Mutating a minibinder against SirA

The target is SirA, the sporulation inhibitor of replication protein from Sinobaca, or possibly one domain of it.

Target sequence: MEDVKMIEEEHLQTADRYLLTELLVNTMEQDRSFFLEKTMKLGHFYQELFDVLILRIKQDLHDIKLSLKQQDIRLARSDEAYPGFIVYDIYCCGRHERLHLLKLNMKKRISELLRYYLLDDTSFFDIYYAFK

Starting binder: MKLTKEEVIELLEDFDEAMEAIKKAIEKEGKPIYIIFVDPNGSEVFARYISDAEEEFEELKKKLEEYIKEKLQ

Every structure and binding outcome here comes from computation, not measurement.

Assume the binder changes D to A at position 14, F to H at 37 and E to D at 44. Is binding predicted to drop?

Result: Yes, sharply. In the parent, here the starting binder, helical D14 rests on target L104, strand residue F37 meets target N105, and loop residue E44 grazes target K132. The mutant cannot be placed reliably, so no single mutation can be blamed.

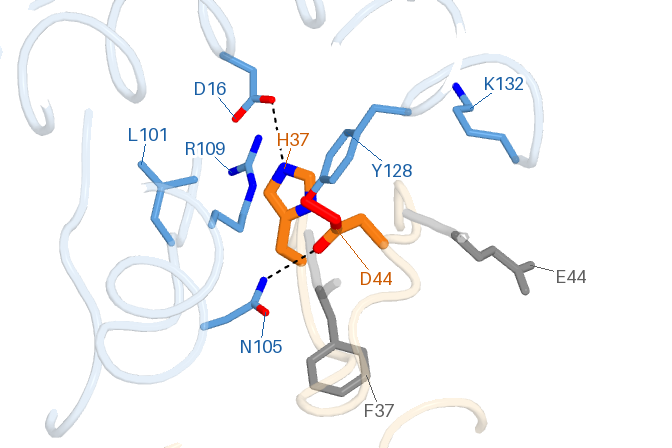
F to H at 37 and E to D at 44 near target N105 and K132, with old side chains gray, new ones orange and target residues blue. The close-ups each come from a single predicted structure, whose polar contacts are dashed; only those that persist from model to model count as bonds in the text.

After V to H at position 38 and Y to F at 49, how well does the binder bind?

Result: Probably far less well. The parent's V38 hydrogen-bonds through its backbone to target N105 and touches target K108 and R109. Histidine may crowd this spot, while phenylalanine lacks the hydroxyl with which Y49 can bond to target E97. No dependable complex emerges.

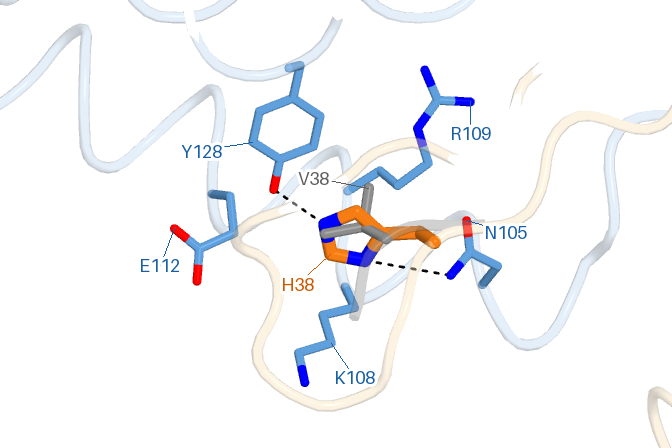
V to H at 38, with target N105, K108 and R109.

Would a mutant with I to V at position 22, F to L at 37 and Y to D at 49 bind the target better or worse than the parent?

Result: Much worse, by prediction, with an uncertain placement. The parent's I22 contacts target F85, and Y49, on the second strand, covers target M6, L12 and E97. Aspartate may be repelled by E97, though all three side chains also shrink.

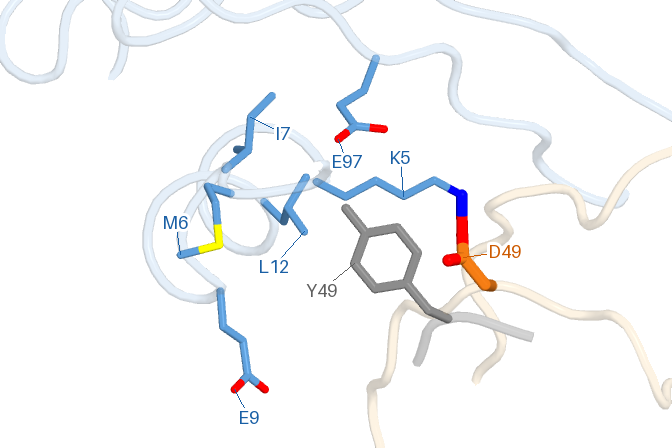
Y to D at 49, with target M6, L12 and E97.

Assume A to E at position 18, A to L at 25 and K to Y at 28. Is binding predicted to drop?

Result: Yes, and the docking becomes unclear. On the binder's first helix, A18 faces target L102, A25 faces target Y82 and F85, and K28 pairs with target E80. Larger residues may not fit where the alanines sit, and tyrosine cannot form the salt bridge.

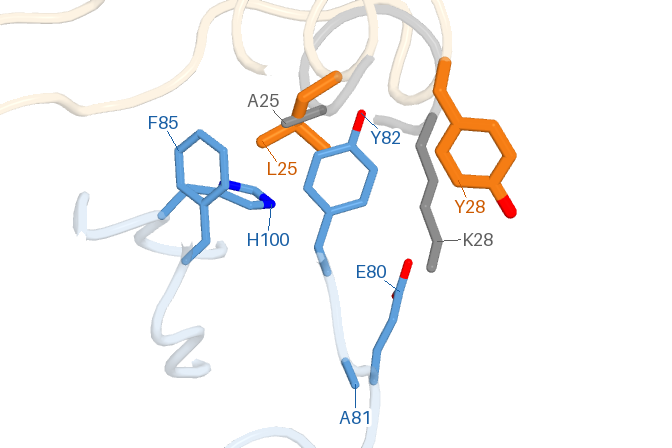
A to L at 25 and K to Y at 28, with target E80, Y82 and F85.

With E to N at position 29 and P to T at 40, how well does the binder bind?

Result: Probably much less well, and its position is unresolved. The parent's E29 hydrogen-bonds to target Y82 and forms a salt bridge with target R98, which short, neutral asparagine cannot reproduce. Threonine may also loosen the loop where P40's backbone bonds to target K108.

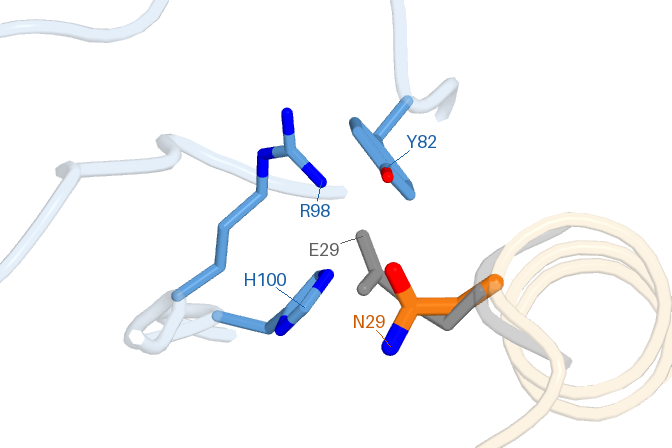
E to N at 29, overlaid on the parent's pose, with target Y82, R98 and H100.

Would a mutant with V to A at position 45 and R to A at 48 bind better or worse than the parent?

Result: Far worse in the prediction, with no trustworthy complex. On the binder's second strand, V45 touches target Y128 and R48 only brushes target E9. These modest contacts hardly explain the loss; alanine, a poor strand former, may weaken the binder's sheet.

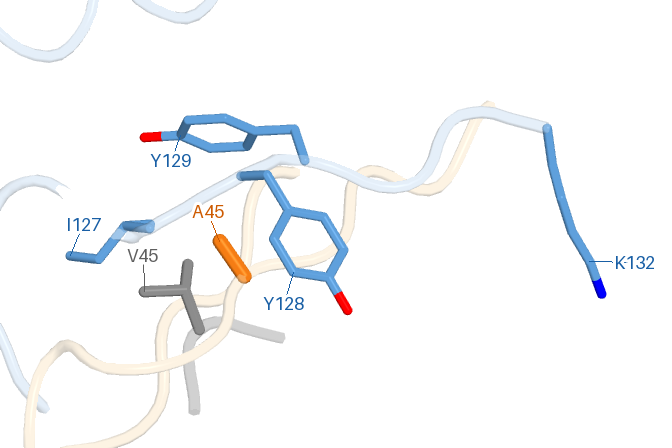
V to A at 45, with target Y128 and its neighbors.

Assume A to V at position 21 and F to P at 37. Is binding predicted to drop?

Result: Yes, steeply, and no clear binding mode remains. The parent's A21 lies just off target P83, G84 and F85, where valine could be cramped. Proline lacks a backbone NH and may distort the strand that runs past target N105.

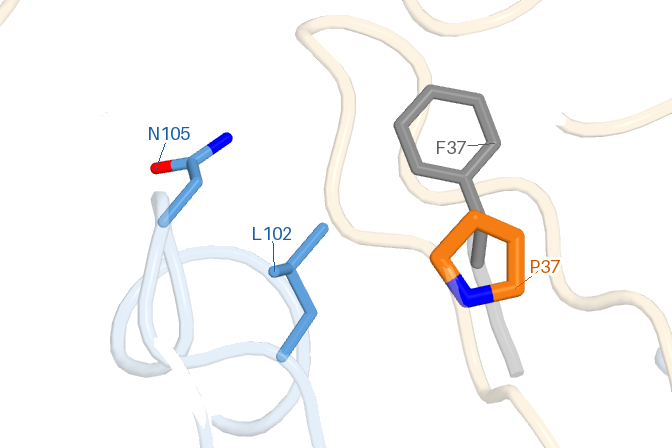
F to P at 37, with target L102 and N105.

After Y to M at position 34, S to Q at 43 and V to Q at 45, how well does the binder bind?

Result: Probably less well, in a doubtful orientation. The parent's Y34 lies against target E9 and L12 and hydrogen-bonds to target Q13. Methionine gives up both ring and hydroxyl, and glutamine puts a polar group where V45 met target Y128. Loop residue S43 has no lasting contact to lose.

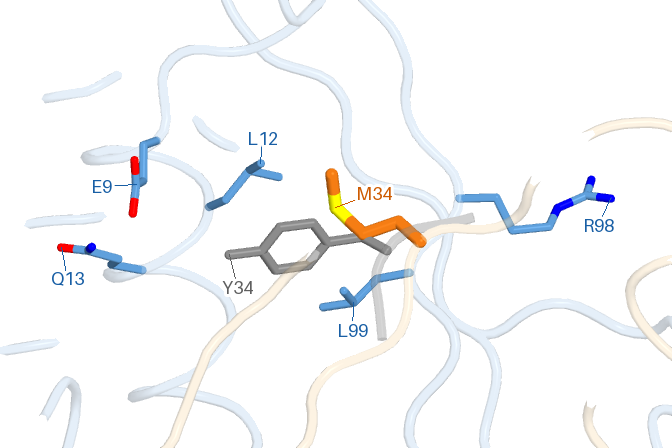
Y to M at 34, with target E9, L12 and Q13.

Would a mutant with I to L at position 22 and I to T at 36 bind better or worse?

Result: Much better, by prediction, and this mutant becomes the parent. Yet both positions lose contact: L22 only skims target F85, and T36 keeps target R109 but leaves target D16. The binder shifts, so that its E10 and D14 form salt bridges with target K108 and its E17 reaches target L104, while hydrogen bonds to target A81 and Q13 disappear. The gain may come from this reseating, which cannot be assigned to either mutation.

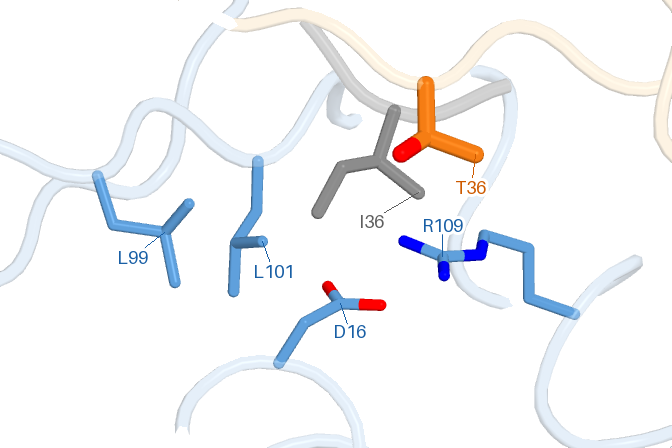
I to T at 36, with target D16 and R109.

Assume the new parent changes K to R at position 31 and T back to I at 36. Is binding predicted to drop?

Result: No, it is predicted to rise, and both mutations are kept. Loop residue K31 hardly reaches the target, whereas arginine's broad, charged tip bonds to the backbones of target K5 and H96 and pairs with target E97. I36 recovers its contact with target D16. Either may help, and threonine is evidently not needed at 36.

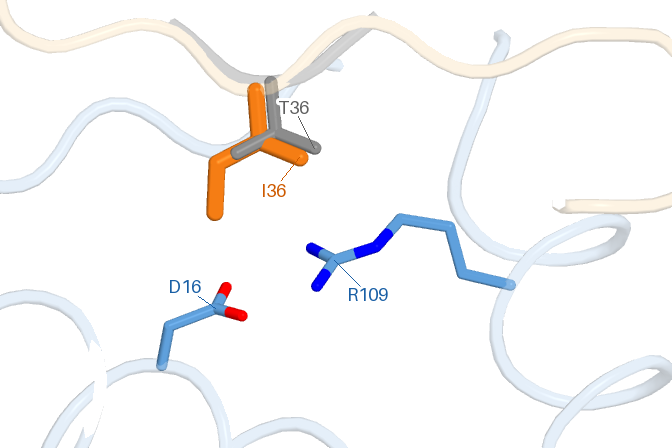
T to I at 36, with target D16 and R109.

After E to D at position 10, P to E at 40 and R to Q at 48, how well does the binder bind?

Result: Probably far less well, with no settled placement. Aspartate may be too short to preserve E10's salt bridge to target K108. P40 and R48 make only glancing contacts with the target, but could support the binder's shape.

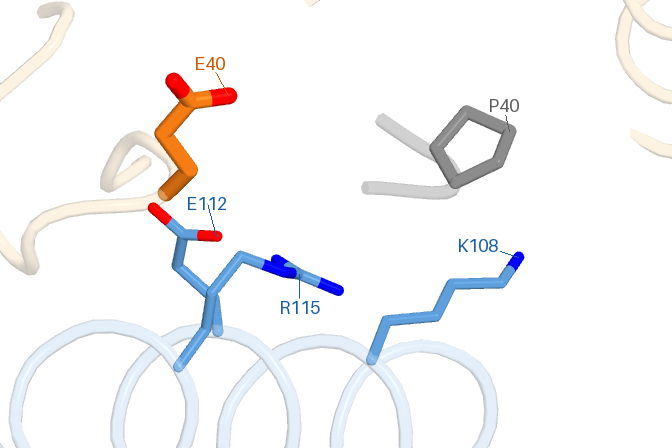
P to E at 40, overlaid on the parent's pose, with target K108, E112 and R115.

Would a mutant with A to L at position 21 and Y to R at 49 bind better or worse?

Result: Far worse, according to the prediction. R49 keeps tyrosine's contacts with target M6 and the I7 backbone, loses target L12, and forms a salt bridge with target E97. L21 presses on target G84 as well as F85, while binder E10 and D14 lose their bridges to target K108. Leucine's bulk may be displacing the helix.

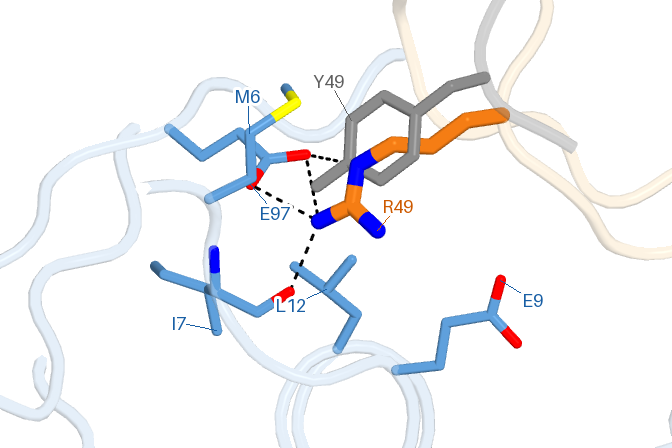
Y to R at 49, with target M6, I7, L12 and E97.

Assume A to V at position 18, R to K at 31 and Y to E at 49. Is binding predicted to drop?

Result: Yes, heavily, leaving the complex ill defined. The parent's R31 and Y49 both engage target E97. Lysine made little contact earlier, and glutamate would bring like charges together. Valine may also crowd target L102.

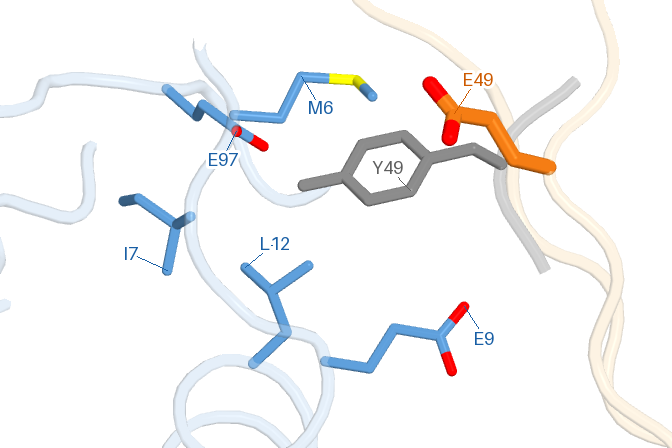
Y to E at 49, overlaid on the parent's pose, with target M6, I7 and E97.

After E to T at position 17 and E to M at 29, how well does the binder bind?

Result: Probably much less well. T17 still touches target L104. M29 stays against target Y82 and H100 but loses the hydrogen bond to Y82 and the salt bridge to target R98. Binder K28 and Y49 also let go of target E80 and E97, respectively. Losing the charge at 29 is the likelier cause, though it is not tested alone.

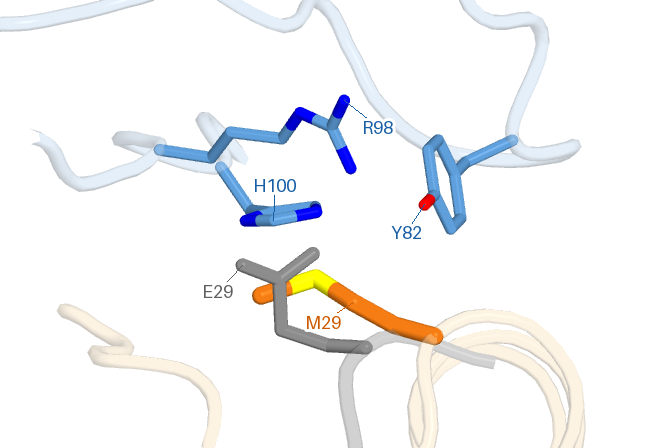
E to M at 29, with target Y82, R98 and H100.

Would a mutant with E to D at position 17 and I to M at 36 bind better or worse?

Result: Predicted to be far worse, without a credible docking. Aspartate is less suited to a helix and may fall short of target L104. Methionine lacks the strand-favoring branch shared by isoleucine and threonine, both of which sit against target R109.

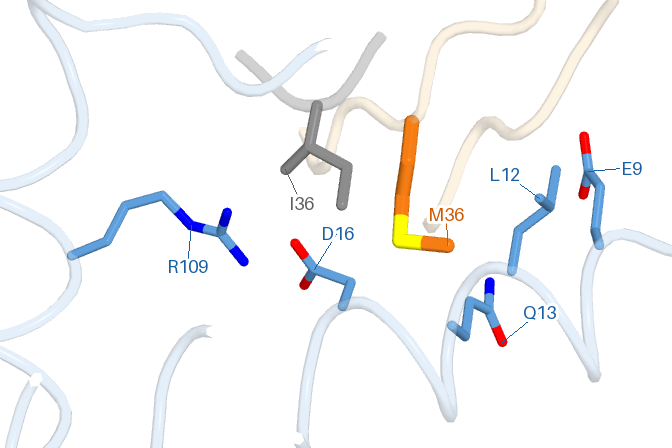
I to M at 36, overlaid on the parent's pose, with target D16 and R109.

Assume A to L at position 18 and I to Q at 33. Is binding predicted to drop?

Result: Yes, greatly, and the arrangement is uncertain. Glutamine replaces a nonpolar strand contact with target H100. Leucine, like glutamate and valine before it, may be too large opposite target L102, although each came with other mutations.

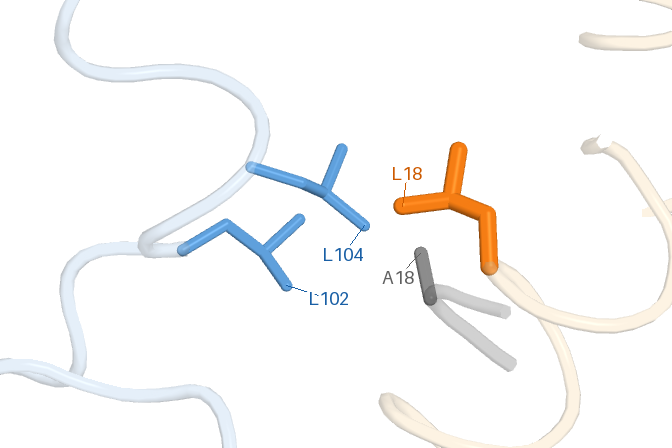
A to L at 18, overlaid on the parent's pose, with target L102 and L104.

After L to T at position 22, S to H at 43 and Y to R at 49, how well does the binder bind?

Result: Probably better than before, and this mutant becomes the parent. T22, like leucine, scarcely meets target F85. H43 reaches and hydrogen-bonds to target E112, where serine had no stable partner. R49 again pairs with target E97, and binder K28 and F37 regain the target's A81 backbone and L102. The credit cannot be divided, but R49's presence here suggests that L21 caused the earlier loss.

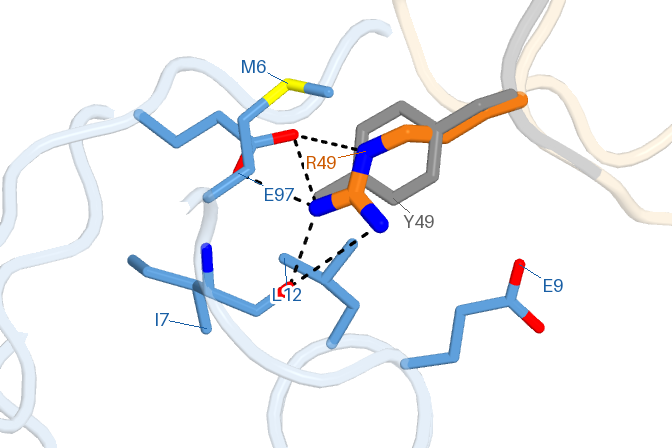
Y to R at 49, with target M6, I7 and E97.

Would a mutant with E to L at position 10 and A to S at 25 bind better or worse?

Result: Much worse, by prediction, with no reliable fit. Leucine cannot keep E10's salt bridge to target K108, and serine puts a hydroxyl where A25 nestles against the rings of target Y82 and F85.

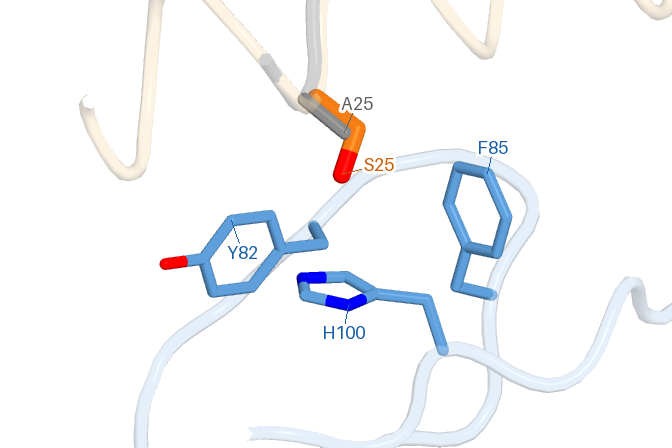
A to S at 25, overlaid on the parent's pose, with target Y82, F85 and H100.

The best design carries I to T at position 22, K to R at 31, S to H at 43 and Y to R at 49. Its interface is modelled with confidence, and it is predicted to bind far better than the starting binder.

Final binder: MKLTKEEVIELLEDFDEAMEATKKAIEKEGRPIYIIFVDPNGHEVFARRISDAEEEFEELKKKLEEYIKEKLQ

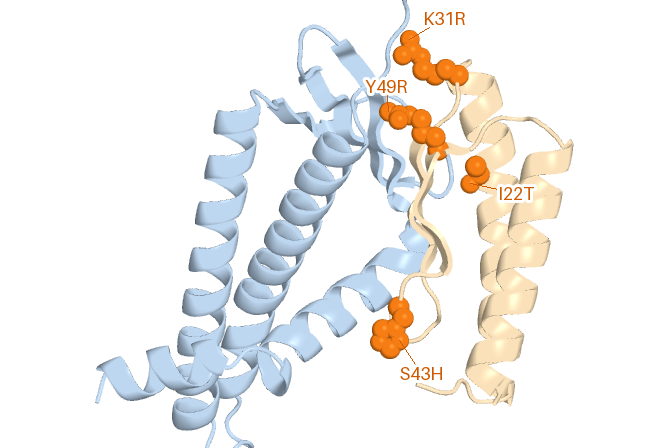
The final complex, with the target pale blue, the binder pale orange and side chains that differ from the start as orange spheres.

What does this target want? With the caution that mutations always came in groups, the predictions favor a helix with small alanines at binder positions 18, 21 and 25, facing target L102, F85 and Y82. Charged partners flank them: E10 and D14 for target K108, K28 for target E80, and E29 for target R98. Position 22 accepts leucine or threonine and needs little contact.

Along the binder's first strand, the predictions favor branched or aromatic residues from 33 to 38, with V38's backbone bonded to target N105. Histidine at 43 suits target E112, and tyrosine or arginine at 49 suits target E97. Arginine at 31 accompanies a gain, though its contacts are not evident in the final complex. The predictions argue against enlarging those alanines, removing the helix's salt bridges, putting proline in the strand, or placing an acid at 49.